Interviewer: The target is the bacterial heat shock protein HspQ: MIDQIAPPDIVETKFSIGDVVRHRIFDFRGVVFDIDPVFANSEEWYQSIPEPVRPAKDQPFYHLFAENAESSYIAYVSQQNLLPDHQQGPINHPGIDAVFEGWDGDQYQLKRLMRQ

The starting antibody Fv, numbered sequentially along each chain, is: VH: QVQLVESGGGVVRPGRSLRLSCAASGFTLSSYGMNWVRQAPGKGLEWVAYINSSGSRKYYRDSVKGRFTISRDDSKNTLYLQMNSLRTEDTAVYYCARAPQVFFTPSGPTMVEEVWGLGTTVTVSS VL: DIVMTQSPLSLSVTPGEPASISCRSSQSPYSGDTLLVVDWYLQKPGHSPQLLIYLFTARASGVPDRFSGSGSGTEYTLKISRVEAEDVGVYYCMQISEETRTFGQGTKLEIK

Structure prediction before any mutation:
């Protein structure tokens, strides 16, 4: 039996799925719905980030349902550029209801089917 | 059409107060971070204050902290700068500006463009 | 506080020739747990400022490709490959950090 693939080298993640975060500088918030333990996007994406602020690849990168009151989008952000933001309340994003059961005042809880 | 219009400038004596308004049209103000930027006659640009889209974070240059308050009224789509204890060095043209915002999407970074008003003049003199 | 230092403070350039403006920050873009980014603005005579370059190198929408930004460490440069008459004005670098924004002193560009 191929077991669940042994986890990659242990990587300490600062945030978990369901956490609400904000960008350190740019004005957006989001809820984490997926985590890459290390950078997993294309080299083209990586090179599109200006060199002086290009993040290290050997850190977690987070997929966010990101809120903008006039639009909703998916953000991909390195751990070094995220801060906790749960104190500012829930996120308004249409993707949330497909993935999460609801906001508990601190974190979003995954739907049972999505836990598998 | 996206537009910002400042008002409320004028001539006042030191120690008095003024409130500047910045009316936004063509976009929803509460979706964006906003700045106040000033320019004294013959001088360069000077950042004054910032408010993020939700209004939960407000930042000020040190020289105005405690005297100026940035705020907004979402029902009127209007940004404000309350200026108390005015000093002669506060004399300037005051601009409101929608801060540019960068998004880091899976397909790459994109940007929401900045917008500037035309400015309103504040003169503080005895 | 973060200081942004521009040089030169004025430039006089023959049309068609290149121009280069430097900006130095008192703090690195990544310093401990902090992040700083640099944008460039142009203020044409009698106008509000306009964004030229954001995130050190990216041109804002509608900005001609003769404008380019670069940077290394704490030194950032705006270059105009061929100056045109419409490029006259005052150029500012600006840092954006979590709690502050700071303009440089400005560089006035004139046509010779």
């Amino acid at each position: 039996m191929i077991d669940q693939i042994a986890p990659p080298d242990i990587v300490e993640t600062k945030f978990s799925i369901g956490d609400v975060v904000r960008h350190r500088i740019f004005d957006f918030r989001g809820v984490v719905f997926d985590i890459d333990p290390v950078f997993a996007n294309s080299e083209e994406w990586y090179q599109s980030i200006p060199e002086p602020v290009r993040p290290a690849k050997d850190q977690p990168f987070y997929h966010l349902f990101a809120e903008n009151a006039e639009s909703s989008y998916i953000a991909y952000v390195s751990q070094q550029n995220l801060l906790p933001d749960h104190q500012q309340g829930p996120i308004n994003h249409p993707g949330i209801d497909a993935v999460f059961e609801g906001w508990d005042g601190d974190q979003y809880q995954l739907k049972r089917l999505m836990r598998q | 059409q996206v537009q910002l219009v400042e008002s409320g400038g004028g001539v006042v004596r030191p120690g008095r107060s003024l409130r500047l308004s910045c009316a936004a049209s063509g976009f929803t103000l509460s979706s964006y971070g906003m700045n106040w930027v000033r320019q004294a006659p013959g001088k360069g640009l000077e950042w004054v204050a910032y408010i993020n889209s939700s209004g939960s974070r407000k930042y000020y240059r040190d020289s105005v902290k405690g005297r100026f308050t940035i705020s907004r009224d979402d029902s009127k789509n209007t940004l404000y700068l309350q200026m108390n204890s005015l000093r002669t060095e506060d004399t300037a043209v005051y601009y409101c500006a929608r801060a540019p915002q960068v998004f880091f999407t899976p397909s790459g970074p994109t940007m929401v463009e900045e917008v500037w008003g035309l400015g309103t003049t504040v003169t503080v003199s005895s | 506080d973060i200081v942004m230092t521009q040089s030169p403070l004025s430039l006089s350039v023959t049309p068609g020739e290149p121009a280069s403006i430097s900006c130095r920050s008192s703090q690195s873009p990544y310093s401990g747990d902090t992040l700083l980014v640099v944008d460039w603005y142009l203020q044409k005579p009698g106008h509000s400022p306009q964004l030229l370059i954001y995130l050190f190198t990216a041109r804002a929408s509608g900005v001609p490709d003769r404008f380019s930004g670069s940077g290394s460490g704490t030194e950032y440069t705006l270059k105009i490959s061929r100056v045109e008459a419409e490029d006259v004005g005052v150029y500012y670098c600006m840092q954006i950090s979590e709690e502050t924004r700071t303009f440089g002193q400005g560089t006035k560009l004139e046509i010779k």

Designer: Every structure and outcome here comes from computed predictions of the interface, not from measurements.

Interviewer: What does heavy-chain Val102Phe do in CDR-H3?

Designer: It is predicted to be harmless. Either side chain rests against target Phe26. Nearby, heavy-chain Phe104 loses contact with target His23, and heavy-chain Pro106 its backbone hydrogen bond to target Asn41. The starting design remains the template, the best so far.

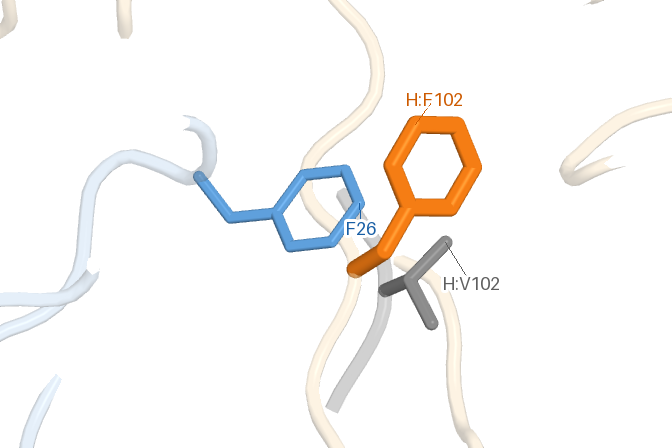
Heavy-chain Val102Phe beside target Phe26, with the old side chain gray, the new one orange and target residues blue. These views use one predicted model apiece and draw its polar contacts as dashes; the text counts only contacts that most of the models share.

Interviewer: And heavy-chain Tyr32Phe, in CDR-H1?

Designer: The prediction is neutral, so the template stands. Removing the hydroxyl costs a hydrogen bond to target Glu70, but the ring still lies against that residue, which may be enough.

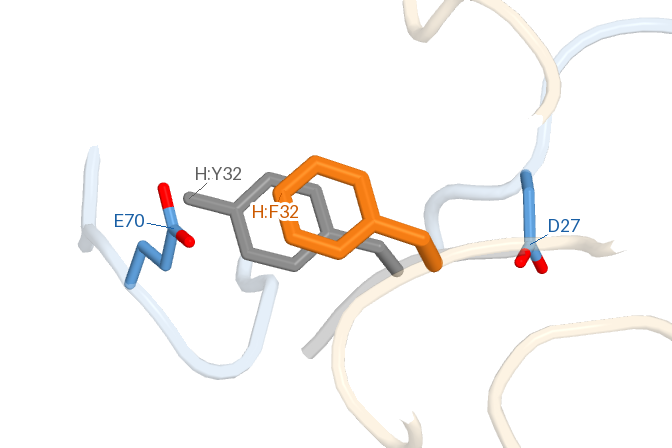
Heavy-chain Tyr32Phe with target Asp27 and Glu70.

Interviewer: What about light-chain Ala58Lys, in CDR-L2?

Designer: This mutation is predicted to be helpful and joins the template. Alanine has no lasting contact, whereas lysine hydrogen-bonds to the backbone of target Ser48 and leans on Pro50. Its length probably lets the amine reach a carbonyl while its hydrocarbon stem covers the proline.

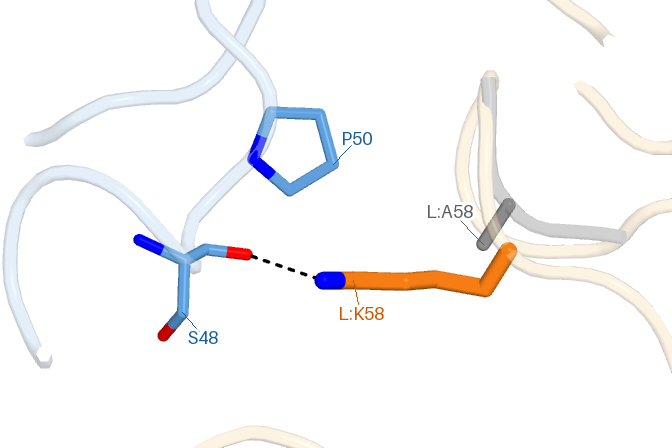
Light-chain Ala58Lys with target Ser48 and Pro50.

Interviewer: How do heavy-chain Ser53Asn, in CDR-H2, and Phe103Tyr, in CDR-H3, fare together?

Designer: The pair is predicted to be harmless, and neither is kept. Asparagine gives up serine's hydrogen bonds to target Asp27, while heavy-chain Tyr50 gains one. The new tyrosine retains phenylalanine's contacts with target Asn68 and Tyr73 and adds Phe28. Gains and losses may cancel, but this design cannot separate them.

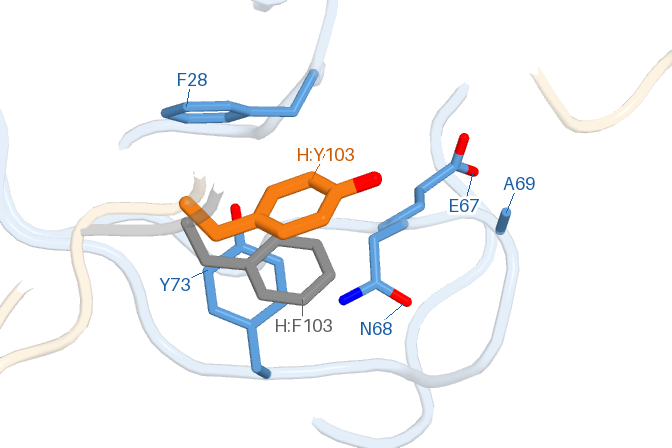
Heavy-chain Phe103Tyr with target Phe28, Asn68 and Tyr73.

Interviewer: What happens with heavy-chain Ser31Tyr, in CDR-H1?

Designer: Little change is predicted, and serine stays. Both residues touch target Ala69, and the larger ring finds no additional partner.

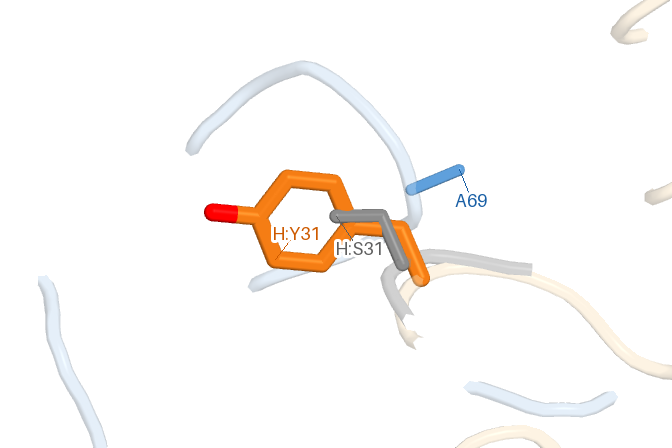
Heavy-chain Ser31Tyr beside target Ala69.

Interviewer: And heavy-chain Ser56Asn, in CDR-H2?

Designer: It comes out harmless in the prediction, leaving the template unchanged. Serine only grazes target Gln88, while asparagine hydrogen-bonds to it, perhaps merely replacing a bond to water. Elsewhere, target Glu70 trades a hydrogen bond with heavy-chain Tyr32 for one with heavy-chain Thr28.

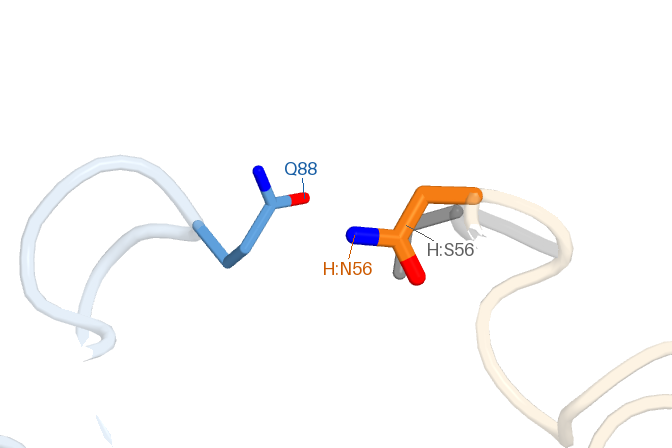
Heavy-chain Ser56Asn beside target Gln88.

Interviewer: What about heavy-chain Ser56Asp?

Designer: That is also predicted to be harmless and is not adopted. Aspartate sits more fully against target Gln88 than serine does. With these small polar residues all faring alike, that contact seems to matter little.

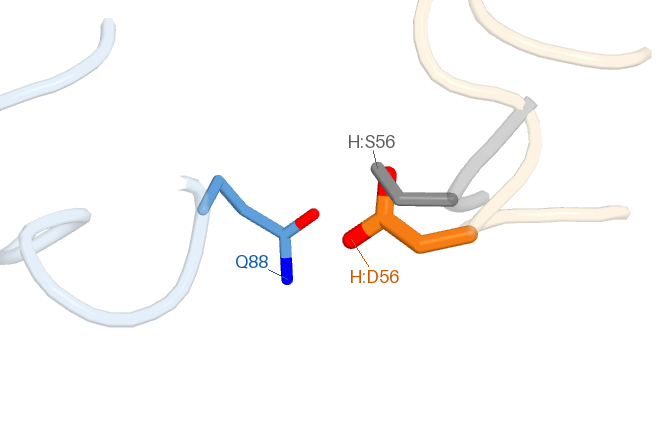
Heavy-chain Ser56Asp beside target Gln88.

Interviewer: What comes of combining heavy-chain Pro109Ile and Val112Lys, in CDR-H3?

Designer: Together they are predicted to be helpful, and both enter the template. Proline touches target Ser48 and Ile49, while isoleucine meets only Ile49, a hydrophobic match. Valine has no stable partner, but lysine forms a salt bridge with target Glu70.

Heavy-chain Gln101 also gains a hydrogen bond to target Asn68, heavy-chain Phe104 leaves target Ile49, and light-chain Glu98 switches its salt bridge from target Arg24 to Arg22. Neither mutation can take the credit alone.

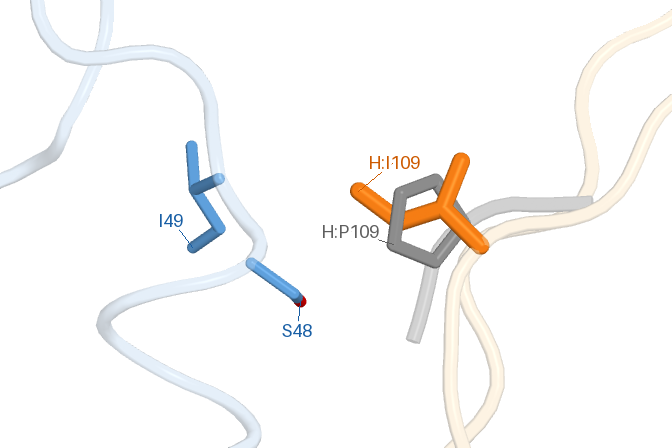
Heavy-chain Pro109Ile with target Ser48 and Ile49.

Interviewer: How does heavy-chain Asn52Ser do, in CDR-H2?

Designer: Its predicted effect is neutral, so asparagine remains. Both residues just brush target Asp27. Heavy-chain Arg57 moves its salt bridge from target Asp85 to Asp27, heavy-chain Gln101 loses its bond to target Asn68, and light-chain Val37 parts from target Ile25.

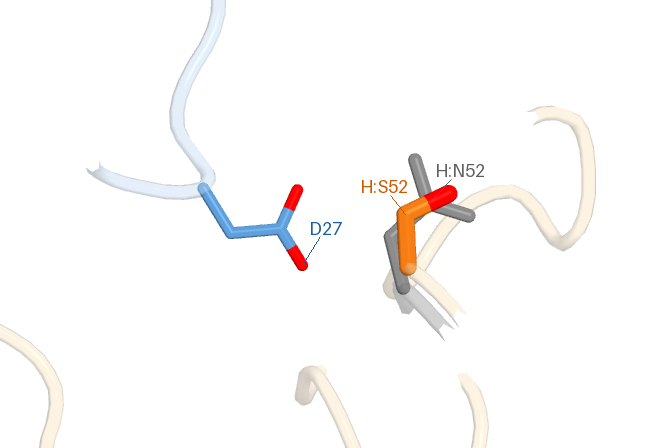
Heavy-chain Asn52Ser beside target Asp27.

Interviewer: And light-chain Thr34Gln, in CDR-L1?

Designer: Harmless, according to the prediction, and the template holds. Despite its longer reach, glutamine skims target Arg24 just as threonine does. Light-chain Val37 again loses contact with target Ile25.

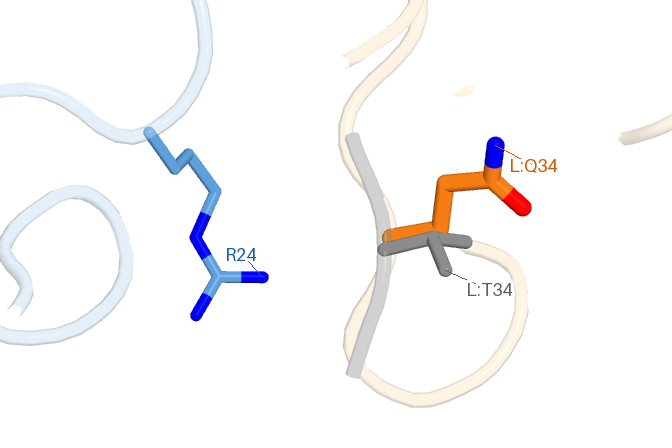
Light-chain Thr34Gln beside target Arg24.

Interviewer: What about light-chain Tyr30Leu, in the same loop?

Designer: It is predicted to be harmless but is not carried forward. Leucine still covers target Val53, yet lacks tyrosine's contact with target Gln80 and its hydrogen bonds to target Asn81 and the Val53 backbone. Light-chain Leu35 leaves target Arg24, which gains a salt bridge with light-chain Glu98. The hydrophobic contact may be what counts here.

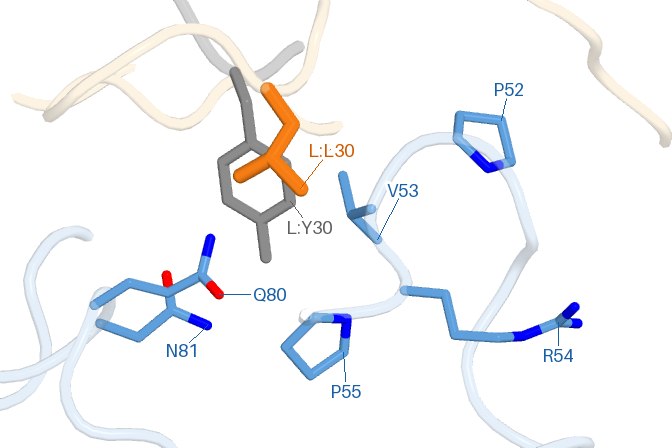
Light-chain Tyr30Leu with target Val53, Gln80 and Asn81.

Interviewer: What does heavy-chain Ile109Tyr do?

Designer: This one is predicted to be harmful, so isoleucine stays. Tyrosine keeps the contact with target Ile49 and adds Trp45, but heavy-chain Gln101 loses its hydrogen bond to target Asn68. That bond also disappears harmlessly with heavy-chain Asn52Ser, so the contacts do not clearly explain the result.

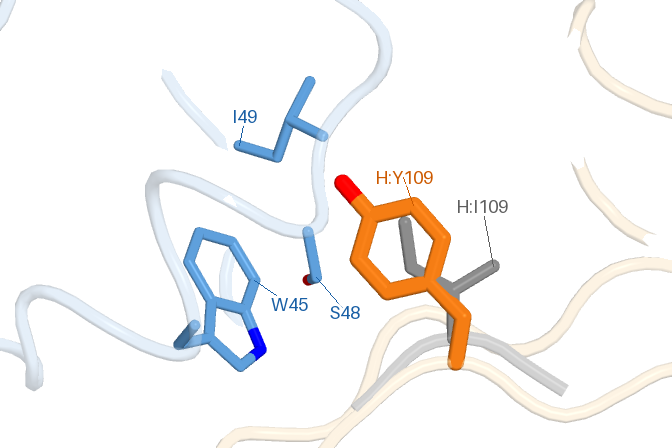
Heavy-chain Ile109Tyr with target Trp45, Ser48 and Ile49.

Interviewer: And heavy-chain Tyr50Phe, in CDR-H2?

Designer: No real difference is predicted, and the template is unchanged. Tyrosine hardly reaches target Asp27 and phenylalanine makes no consistent contact, so the hydroxyl probably contributes little.

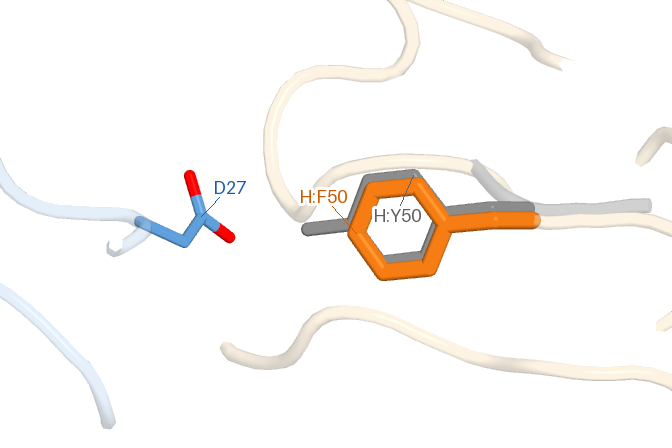
Heavy-chain Tyr50Phe beside target Asp27.

Interviewer: How does light-chain Thr34Gly fare?

Designer: Glycine is predicted to be helpful, making this design the template. Like threonine, it has only marginal contact with target Arg24. The gains lie at target Ala69, where heavy-chain Tyr32 and Lys112 hydrogen-bond to the backbone and heavy-chain Gln101 makes contact. Since glutamine here is neutral, glycine's backbone freedom may let the antibody settle differently, though the link is indirect.

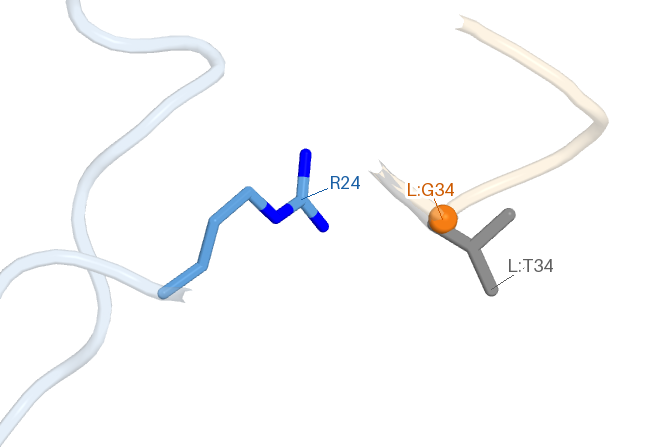
Light-chain Thr34Gly beside target Arg24.

Interviewer: What happens with heavy-chain Ser31Pro?

Designer: It is predicted to be very harmful, and serine is retained. Proline still touches target Ala69 and Glu70 but loses serine's backbone-to-backbone hydrogen bond with Ala69. Hydrogen bonds from heavy-chain Thr28 to target Glu70 and from heavy-chain Tyr32 to target Ala69 also vanish. New contacts, heavy-chain Phe104 with target His23 and light-chain Tyr76 with target Pro52, do not compensate.

Because tyrosine is tolerated here, the likely problem is proline's backbone, which is constrained and has no amide hydrogen.

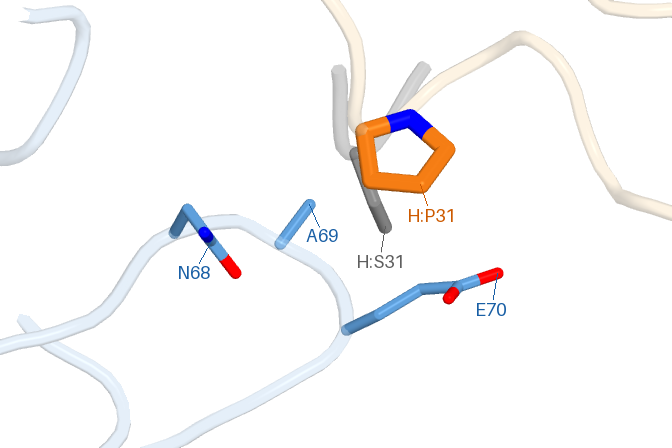
Heavy-chain Ser31Pro with target Asn68, Ala69 and Glu70.

Interviewer: And heavy-chain Phe103Val?

Designer: The predicted effect is harmful, so the template keeps phenylalanine. The ring spans target Ser71 and Tyr73, whereas valine reaches only Tyr73. Heavy-chain Thr28 loses a hydrogen bond to target Glu70, and target Ala69 loses its bond with heavy-chain Tyr32 and its contact with heavy-chain Gln101. An aromatic ring may brace this region, consistent with tyrosine being tolerated in the earlier pair.

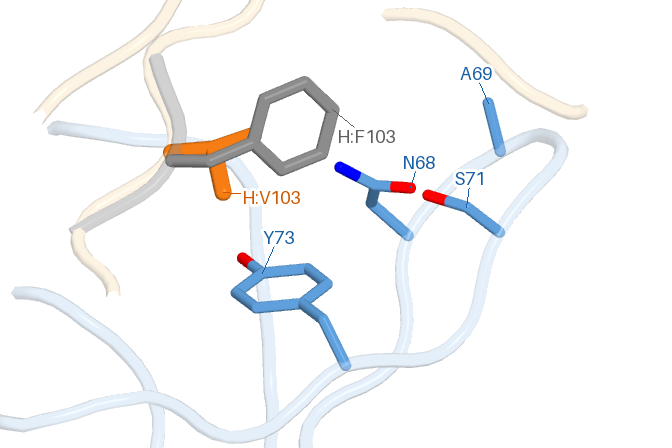
Heavy-chain Phe103Val with target Ala69, Ser71 and Tyr73.

Interviewer: Which design is best overall?

Designer: The one carrying heavy-chain Pro109Ile and Val112Lys with light-chain Thr34Gly and Ala58Lys. Together they are predicted to be very helpful relative to the start, and the interface is modelled with confidence.

Its sequence is: VH: QVQLVESGGGVVRPGRSLRLSCAASGFTLSSYGMNWVRQAPGKGLEWVAYINSSGSRKYYRDSVKGRFTISRDDSKNTLYLQMNSLRTEDTAVYYCARAPQVFFTPSGITMKEEVWGLGTTVTVSS VL: DIVMTQSPLSLSVTPGEPASISCRSSQSPYSGDGLLVVDWYLQKPGHSPQLLIYLFTKRASGVPDRFSGSGSGTEYTLKISRVEAEDVGVYYCMQISEETRTFGQGTKLEIK

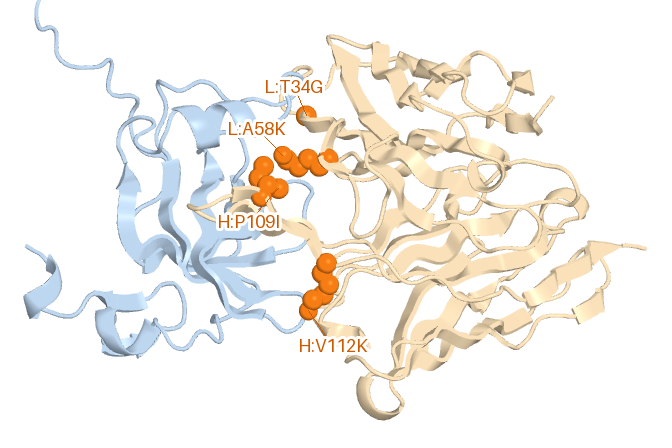
The final complex, with HspQ pale blue, the antibody pale orange and side chains that differ from the start as orange spheres.

Interviewer: What does HspQ want from a binder?

Designer: The predictions favor hydrophobic cover for target Phe26, supplied by heavy-chain Val102 and Phe104 and light-chain Val37 and Leu55, and for target Pro50, Pro52 and Val53, supplied by light-chain Phe56. Heavy-chain Phe104 also pairs its backbone with target Tyr76. Most of these roles rest on modelled contacts alone.

Around that core, they favor an aromatic ring at heavy-chain 103, lysine at light-chain 58 reaching target Ser48, and glycine at light-chain 34. Heavy-chain Ile109 and Lys112 are favored as a pair. The target's Ala69 and Glu70 appear to want hydrogen bonds from heavy-chain Thr28, Ser31 and Tyr32, although the tyrosine hydroxyl is dispensable in the starting design.

The predictions argue against proline at heavy-chain 31, valine at heavy-chain 103 and tyrosine at heavy-chain 109, while the CDR-H2 mutations tried make little difference.